Designing a minibinder against a bacterial ribosomal protein N-acetylase

The target is a bacterial acetyltransferase of the ribosomal protein N-acetylase type. The site of interest spans helices, strands and loops, and mixes hydrophobic side chains with charged ones, most of them acidic.

Target sequence: MDISLELVSEKNAHEIYNFEIENRAYFEETLPSRGDEYYKTEIFYKIIKEIIEEQKCGQCYMYIIRDKSGKMVGRVNFFSIRNDETRTAELGYRIGKNENGKGYATEAVRMALEKGFKYYKFRRIEAGTSLDNRGSQRVLEKNGFVMTKRIENDMDVNGKWVDSLVFEKIMA

Starting binder, 68 residues: DDDDDELKAYFYRQFRRYFRRYYRRRYGDDGDDEDFEEEAEELFERYFRDFRRYFFNGGDFSRLFRRV

Predicted structure:
Amino acid sequence: MDISLELVSEKNAHEIYNFEIENRAYFEETLPSRGDEYYKTEIFYKIIKEIIEEQKCGQCYMYIIRDKSGKMVGRVNFFSIRNDETRTAELGYRIGKNENGKGYATEAVRMALEKGFKYYKFRRIEAGTSLDNRGSQRVLEKNGFVMTKRIENDMDVNGKWVDSLVFEKIMA
Amino acid sequence: DDDDDELKAYFYRQFRRYFRRYYRRRYGDDGDDEDFEEEAEELFERYFRDFRRYFFNGGDFSRLFRRV
Repeated sequence: MDISLELVSEKNAHEIYNFEIENRAYFEETLPSRGDEYYKTEIFYKIIKEIIEEQKCGQCYMYIIRDKSGKMVGRVNFFSIRNDETRTAELGYRIGKNENGKGYATEAVRMALEKGFKYYKFRRIEAGTSLDNRGSQRVLEKNGFVMTKRIENDMDVNGKWVDSLVFEKIMA
Repeated sequence: DDDDDELKAYFYRQFRRYFRRYYRRRYGDDGDDEDFEEEAEELFERYFRDFRRYFFNGGDFSRLFRRV
């Protein structure tokens, strides 16, 4: 499967904007709404600009997932990076509504882990997902994450409290 | 300027909305509104950058509030 990861920059920001608009309703089914203001270009591009500056300081890394035609199919991010001796980062991802079931998430997470451990030198990568999100759990398990904790009624998704699962992978 | 007041105000409105739900979970309906506002402002200033990342990356917001 041929996908690529491309670091977010000013040159690709418009693709991210279009991706977020196209998938808004889908993502809001299972994730907190970002509100109408997020989708105004002024707010959105200010957010992207801050992400780009944070990348220069090693505080986060956001990647576009592209299929082999170059189309954006999702994104995968490192965030909450601890630059102390623990070298721990959190990993998150999302795949577009019409791009599910193609193995993109599993492959993108594999590629991100390689960058995280080999290039960024993280020692530990964490990821969280809801108990009800079996797809995300499977993606993490296929990539060698181990569940370490279940937290009851931890996430507020559309007004309903759901359990969350914490996964981790340690540098080999 | 990294401290764009419009953008920071947007994030505070989102933070406050989510924090109210967690505040009610922790303290129930008996929570004092004045204490809520004071705590919301203090936590937002302390965790603003982390909240921004969790908000847009789909992270686990409870980690922010477990620190309190």

All structures, and all verdicts on whether a mutation helps, harms or preserves binding, come from computation rather than measurement. Each mutant is made from the current lead, initially the starting binder, which cannot be placed reliably on the target.

1. How does Y10N + R53N stack up against the current lead? Behind it in predicted binding. Small amides replace an aromatic ring in binder helix 1 and a positive charge in helix 2. Neither design docks convincingly, so contacts cannot explain the decline.

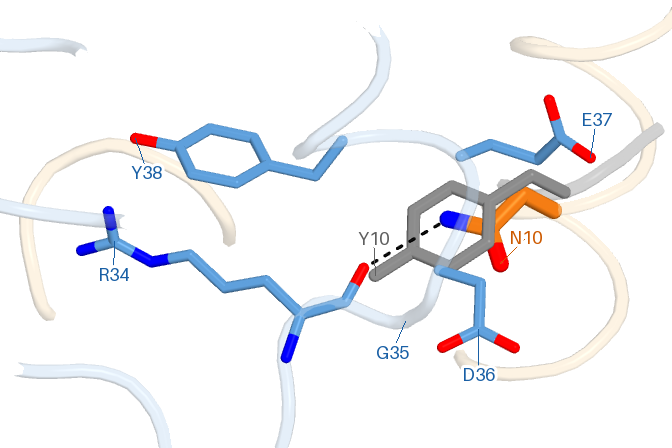
Y10N near target Arg34, Glu37 and Tyr38, with the old side chain gray, the new one orange and target residues blue. In every panel, a dashed line is a polar contact in that particular model; the discussion ignores those that don't recur across predictions.

2. Would N57D make a stronger or a weaker candidate? Neither; it is predicted to be equivalent, so the lead stays. An acid replaces an amide in helix 2, and the binder's placement remains uncertain.

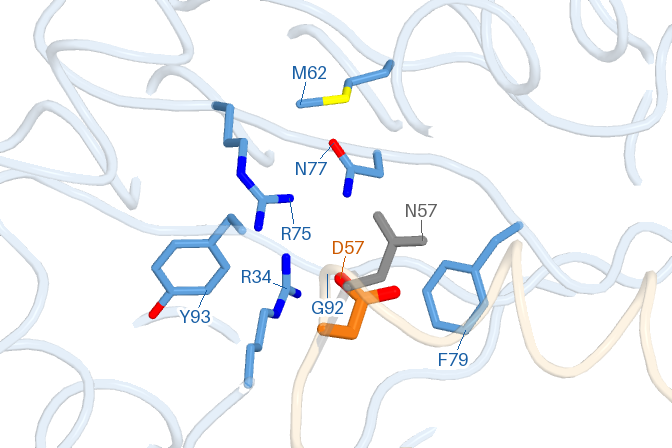
N57D with target Met62, Arg75, Asn77 and Phe79.

3. Does D4N + R21H hold the target more tightly? Seemingly not; its modelled grip stays similar. Removing an acid near the N-terminus and an arginine in helix 1 yields no dependable pose, and neither mutation is kept.

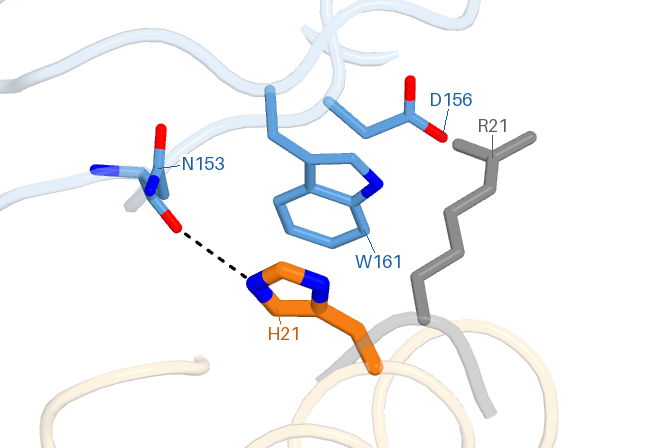
R21H with target Asn153, Asp156 and Trp161.

4. How does D60N compare with the current lead? It is ahead in predicted binding and takes over. The binder now docks in a defined way, with its loop residue Asn60 hydrogen bonding to target Asp154 and resting against Met155. Probably the old carboxylate repelled Asp154, whereas an amide of similar shape can donate a hydrogen bond to it.

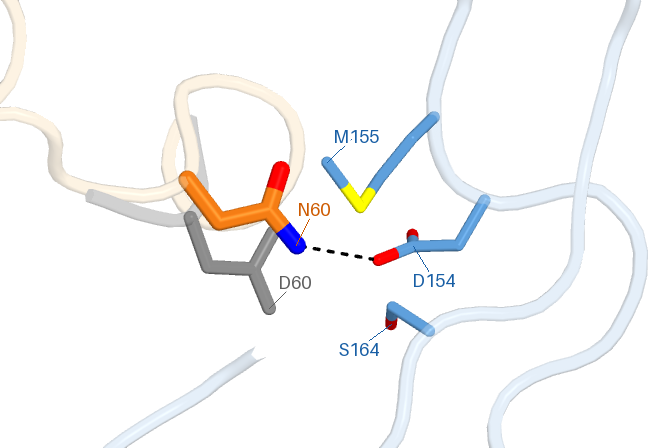
D60N with target Asp154, Met155 and Ser164.

5. Would R21M be a stronger or a weaker binder? Weaker, by prediction, and it is dropped. Arg21 in helix 1 forms a salt bridge with target Asp156. Methionine touches both Asp156 and target Trp161 but has no charge, and the added packing apparently cannot replace the ion pair.

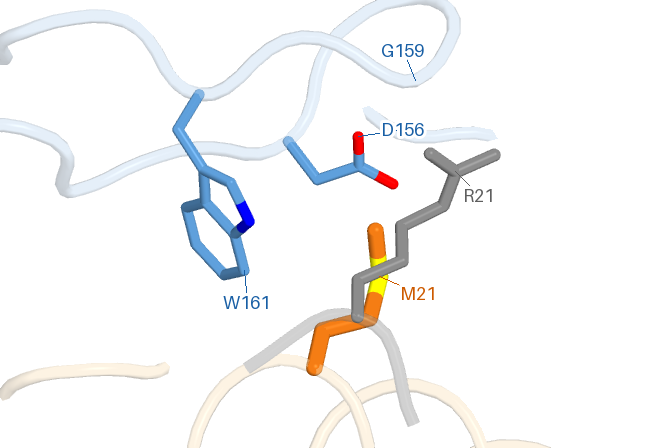
R21M with target Asp156, Gly159 and Trp161.

6. Does R63D tighten the hold? Seemingly not; the predicted grip loosens, and the lead stands. Arg63 in helix 3 pairs with target Glu90. Aspartate would set one acid against another, which may be why the mutant has no settled pose.

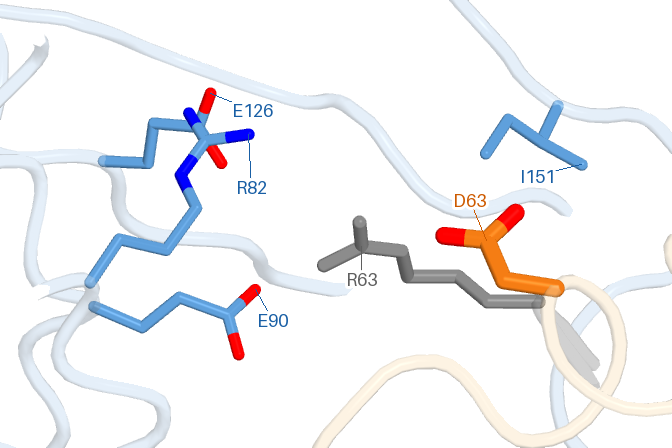
R63D with target Arg82, Glu90 and Glu126.

7. Where does R63M stand against the current lead? Behind it in computed binding, so Arg63 stays. The defined pose disappears again, although methionine is neutral. This suggests that avoiding repulsion is not enough, and that the salt bridge to target Glu90 itself matters.

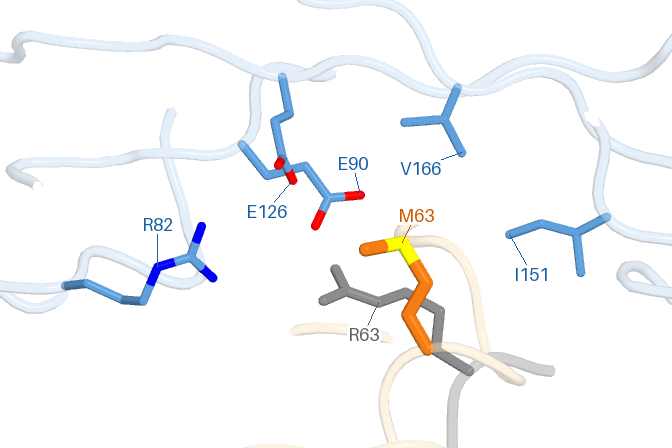
R63M with target Glu90, Glu126, Ile151 and Val166.

8. Is N60S a stronger or a weaker candidate? Weaker, the prediction says, so Asn60 stays. Its amide bonds to target Asp154, whereas the serine mutant cannot be placed with confidence. Serine is also neutral and polar, but may be too short to engage target Asp154 and Met155.

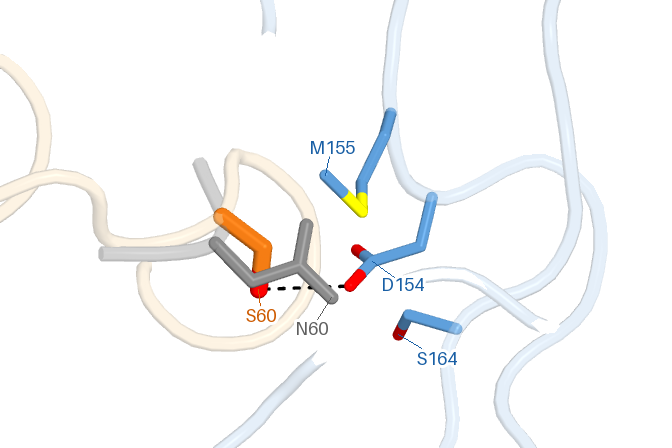
N60S with target Asp154, Met155 and Ser164.

9. Does Y54R hold on more tightly? By prediction yes, and it becomes the lead. Tyr54 in helix 2 lies against target Phe79 and Ser80; arginine trades that packing for a salt bridge with target Glu90. A second positive partner seems to suit this acid, although contacts also shift elsewhere.

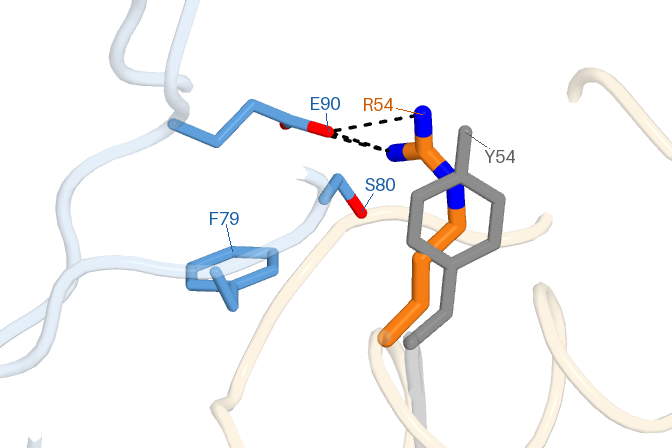
Y54R with target Phe79, Ser80 and Glu90.

10. How does Y10F + Y12R fare against the current lead? It is ahead in predicted binding, and both helix 1 mutations are kept. Without the hydroxyl, Phe10 loses a hydrogen bond to the backbone of target Arg34 but still packs against Glu37, Tyr38 and Ile43. Position 12 makes no lasting contact before or after. Binder Phe55 and Phe56 gain contacts with target Tyr38 and Phe44, respectively. Better aromatic packing may explain the gain, but neither mutation can be credited alone.

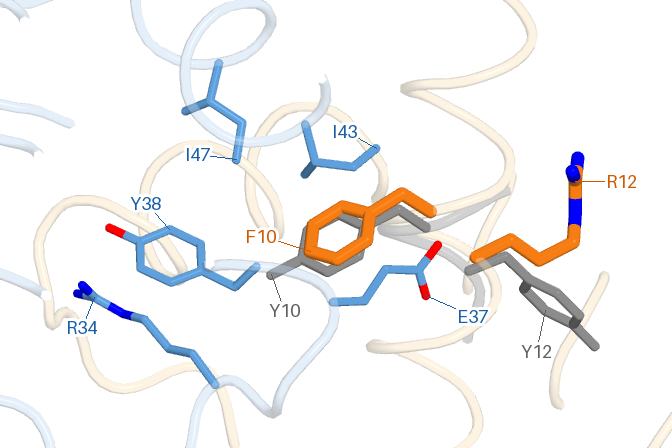
Y10F + Y12R with target Arg34, Glu37, Tyr38 and Ile43.

11. Would L7Y + R54K + F56L bind more strongly or more weakly? More weakly, as modelled, and it is set aside. Tyr7 in helix 1 adds contacts with target Ile47 and Glu50. Lys54 keeps the bridge to target Glu90 but leaves Phe79. In helix 2, Leu56 retains its backbone hydrogen bonds yet no longer reaches target Tyr38, Phe44, Ile48 or Met62. An underfilled hydrophobic pocket is a plausible cause, though this mutant does not isolate it.

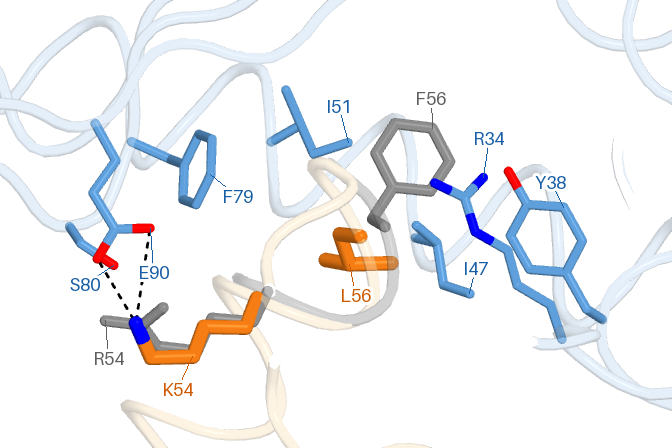
R54K + F56L with target Tyr38, Ile47, Ile51, Phe79 and Glu90.

12. Does F55K grip more firmly? Seemingly not; its predicted grip is far looser, and it is discarded. Phe55 in helix 2 lies against target Arg34 and Tyr38, while its backbone bonds to Arg34. With lysine no reliable pose remains, perhaps because the ring is lost and a positive charge arrives beside that arginine.

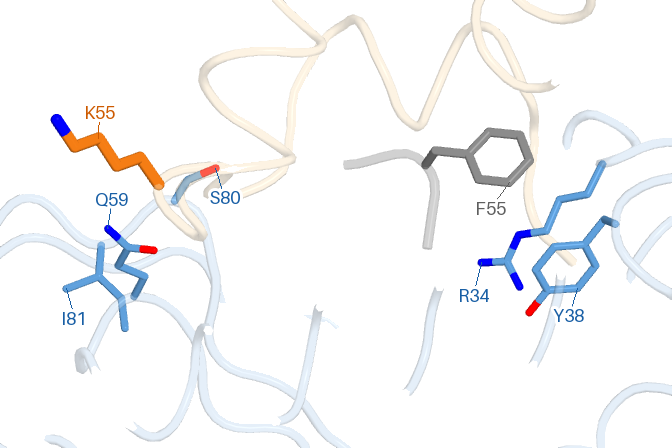
F55K with target Arg34 and Tyr38.

13. How does R25Q + R26E + N57A measure up to the current lead? It is ahead in computed binding, and all three mutations carry forward. Ala57 keeps the packing on target Asn77 and Phe79, bonds to Asn77 through its backbone and adds Met62, so a small nonpolar residue may fit better here. In helix 1, Gln25 still touches target Trp161 but loses a bond to the Asn153 backbone, while position 26 stays free of steady contacts. Their individual contributions are unresolved.

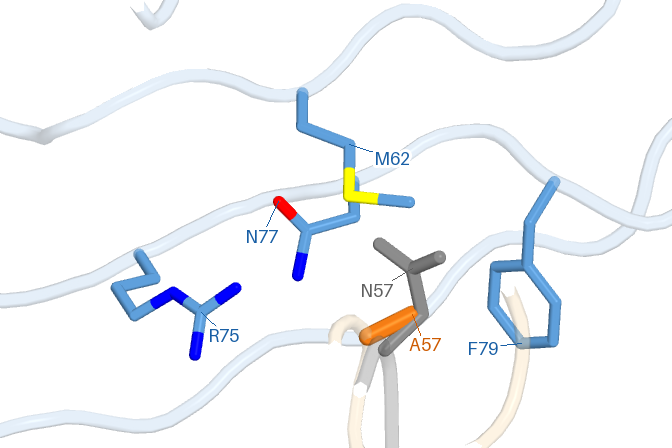
N57A with target Met62, Arg75, Asn77 and Phe79.

14. Is F11V + G59W + R63M a stronger or a weaker candidate? Far weaker, by prediction, so the lead holds. Val11 in helix 1 loses the contact with target Ile47, bulky Trp59 in the loop meets target Gly128, and Met63 exchanges salt bridges with target Glu90 and Glu126 for packing on Val166. The whole binder shifts. R63M is already unfavorable alone, and the other two may add to the damage.

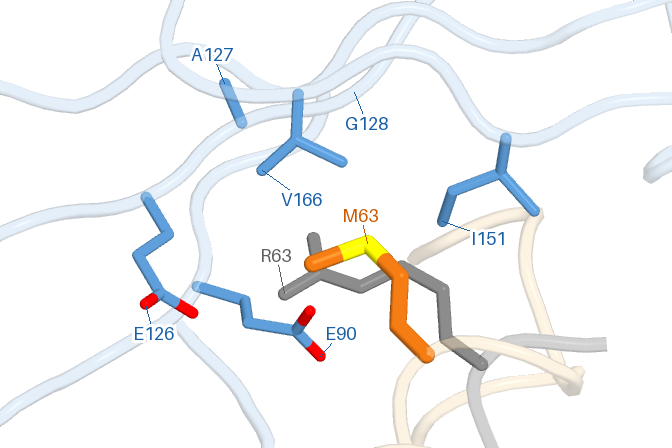
R63M with target Glu90, Glu126, Gly128 and Val166.

15. Does R54H hold the target more tightly? Seemingly not; its modelled grip slackens, and Arg54 stays. Histidine preserves the contacts with target Phe79 and Ser80 but offers Glu90 a hydrogen bond instead of a salt bridge. As with tyrosine, the likely shortfall is the lack of a full positive charge.

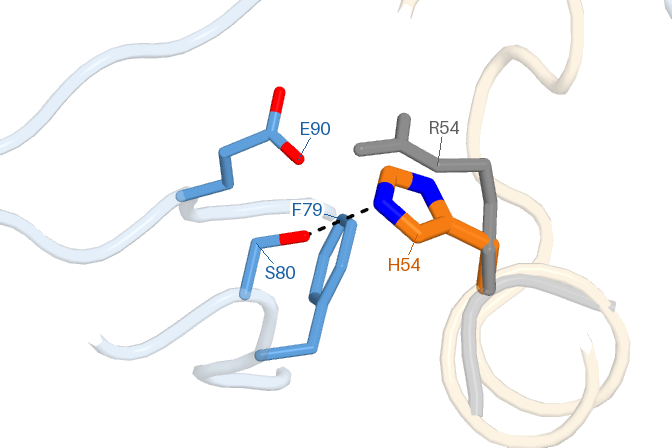
R54H with target Phe79, Ser80 and Glu90.

16. How does D1G + F48Q + S62N stack up against the current lead? Roughly level in predicted binding, and it is not adopted. Binder positions 1 and 48 have no steady target partner in either form. In helix 3, Asn62 bonds to the backbone of target Asp154 just as serine does, and adds a contact with Trp161 without evident benefit.

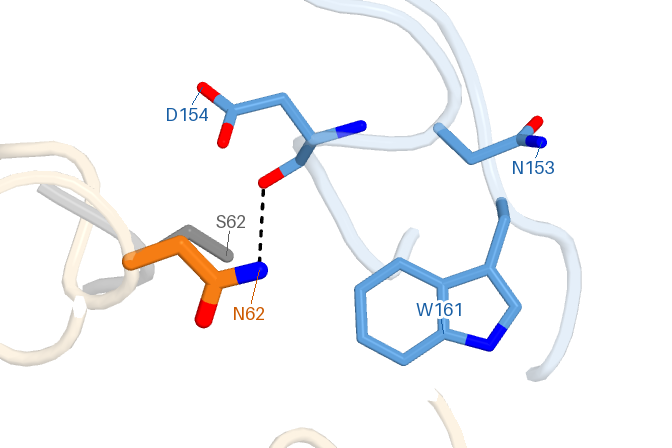
S62N with target Asn153, Asp154 and Trp161.

17. Would Q25K be stronger or weaker? Neither; its computed binding seems equivalent, so Gln25 remains. Lysine keeps the contact with target Trp161 and restores the bond to the Asn153 backbone, which suggests that this bond contributes little.

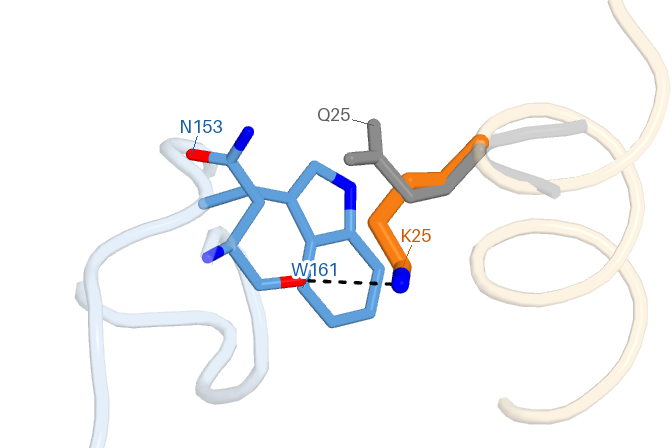
Q25K with target Asn153 and Trp161.

18. Does R52L cling more tightly? Seemingly not; its predicted grip is similar, and the lead is unchanged. Arg52 in helix 2 forms salt bridges with target Glu50 and Glu54, while leucine packs against Glu50 and Ile51. Either the packing compensates or these ion pairs are worth little.

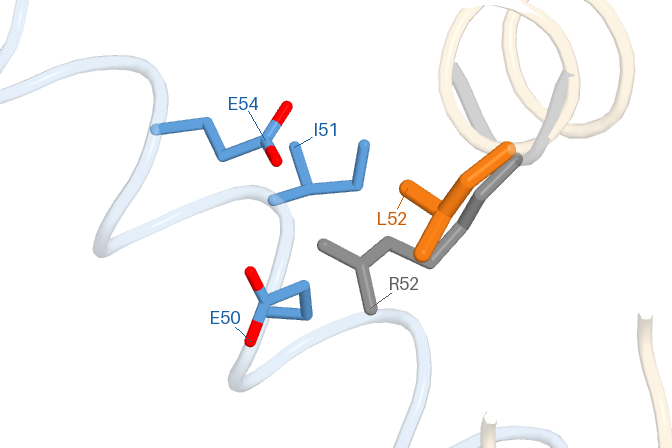
R52L with target Glu50, Ile51 and Glu54.

19. How does R53L compare with the current lead? Roughly level in modelled binding, so Arg53 is retained. Leucine loses the salt bridge to target Glu54 but still lies against Glu54, Gln59 and Cys60. Packing may matter more than charge here.

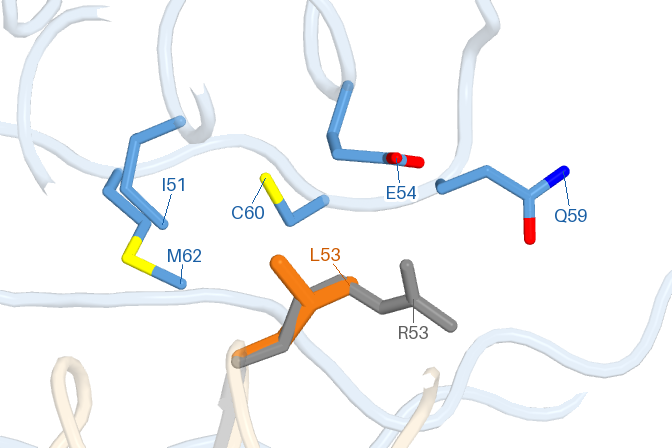
R53L with target Glu54, Gln59 and Cys60.

The best design overall is mutant 13, which carries Y10F + Y12R + R25Q + R26E + Y54R + N57A + D60N. It is predicted to bind far better than the start, with a confidently modelled interface.

Final sequence: DDDDDELKAFFRRQFRRYFRRYYRQEYGDDGDDEDFEEEAEELFERYFRDFRRRFFAGGNFSRLFRRV

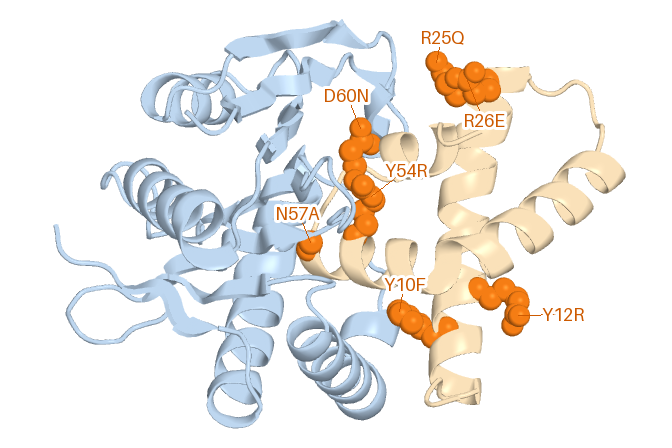
The final complex, with the target pale blue, the binder pale orange and side chains that differ from the start as orange spheres.

The predictions favor an aromatic center on the binder. Phe56 fills the pocket lined by target Tyr38, Phe44, Ile47, Ile48, Ile51 and Met62, Phe55 covers target Arg34 and Tyr38, and Phe10 and Phe11 extend the packing along the target's helices. Beside them, a small Ala57 fits against target Met62 and Phe79.

Around this center, the predictions favor specific partners for the target's acids: binder Arg54 and Arg63 for Glu90, Arg63 also for Glu126, Arg21 for Asp156, and the neutral amide of Asn60 for Asp154. Binder positions 25, 52, 53 and 62 appear more tolerant. The changes to avoid are removing the positive charge at 21, 54 or 63, placing aspartate or serine at 60, and putting lysine at 55. Shrinking Phe11 or Phe56 and enlarging Gly59 also look risky, though that evidence comes only from combined mutations.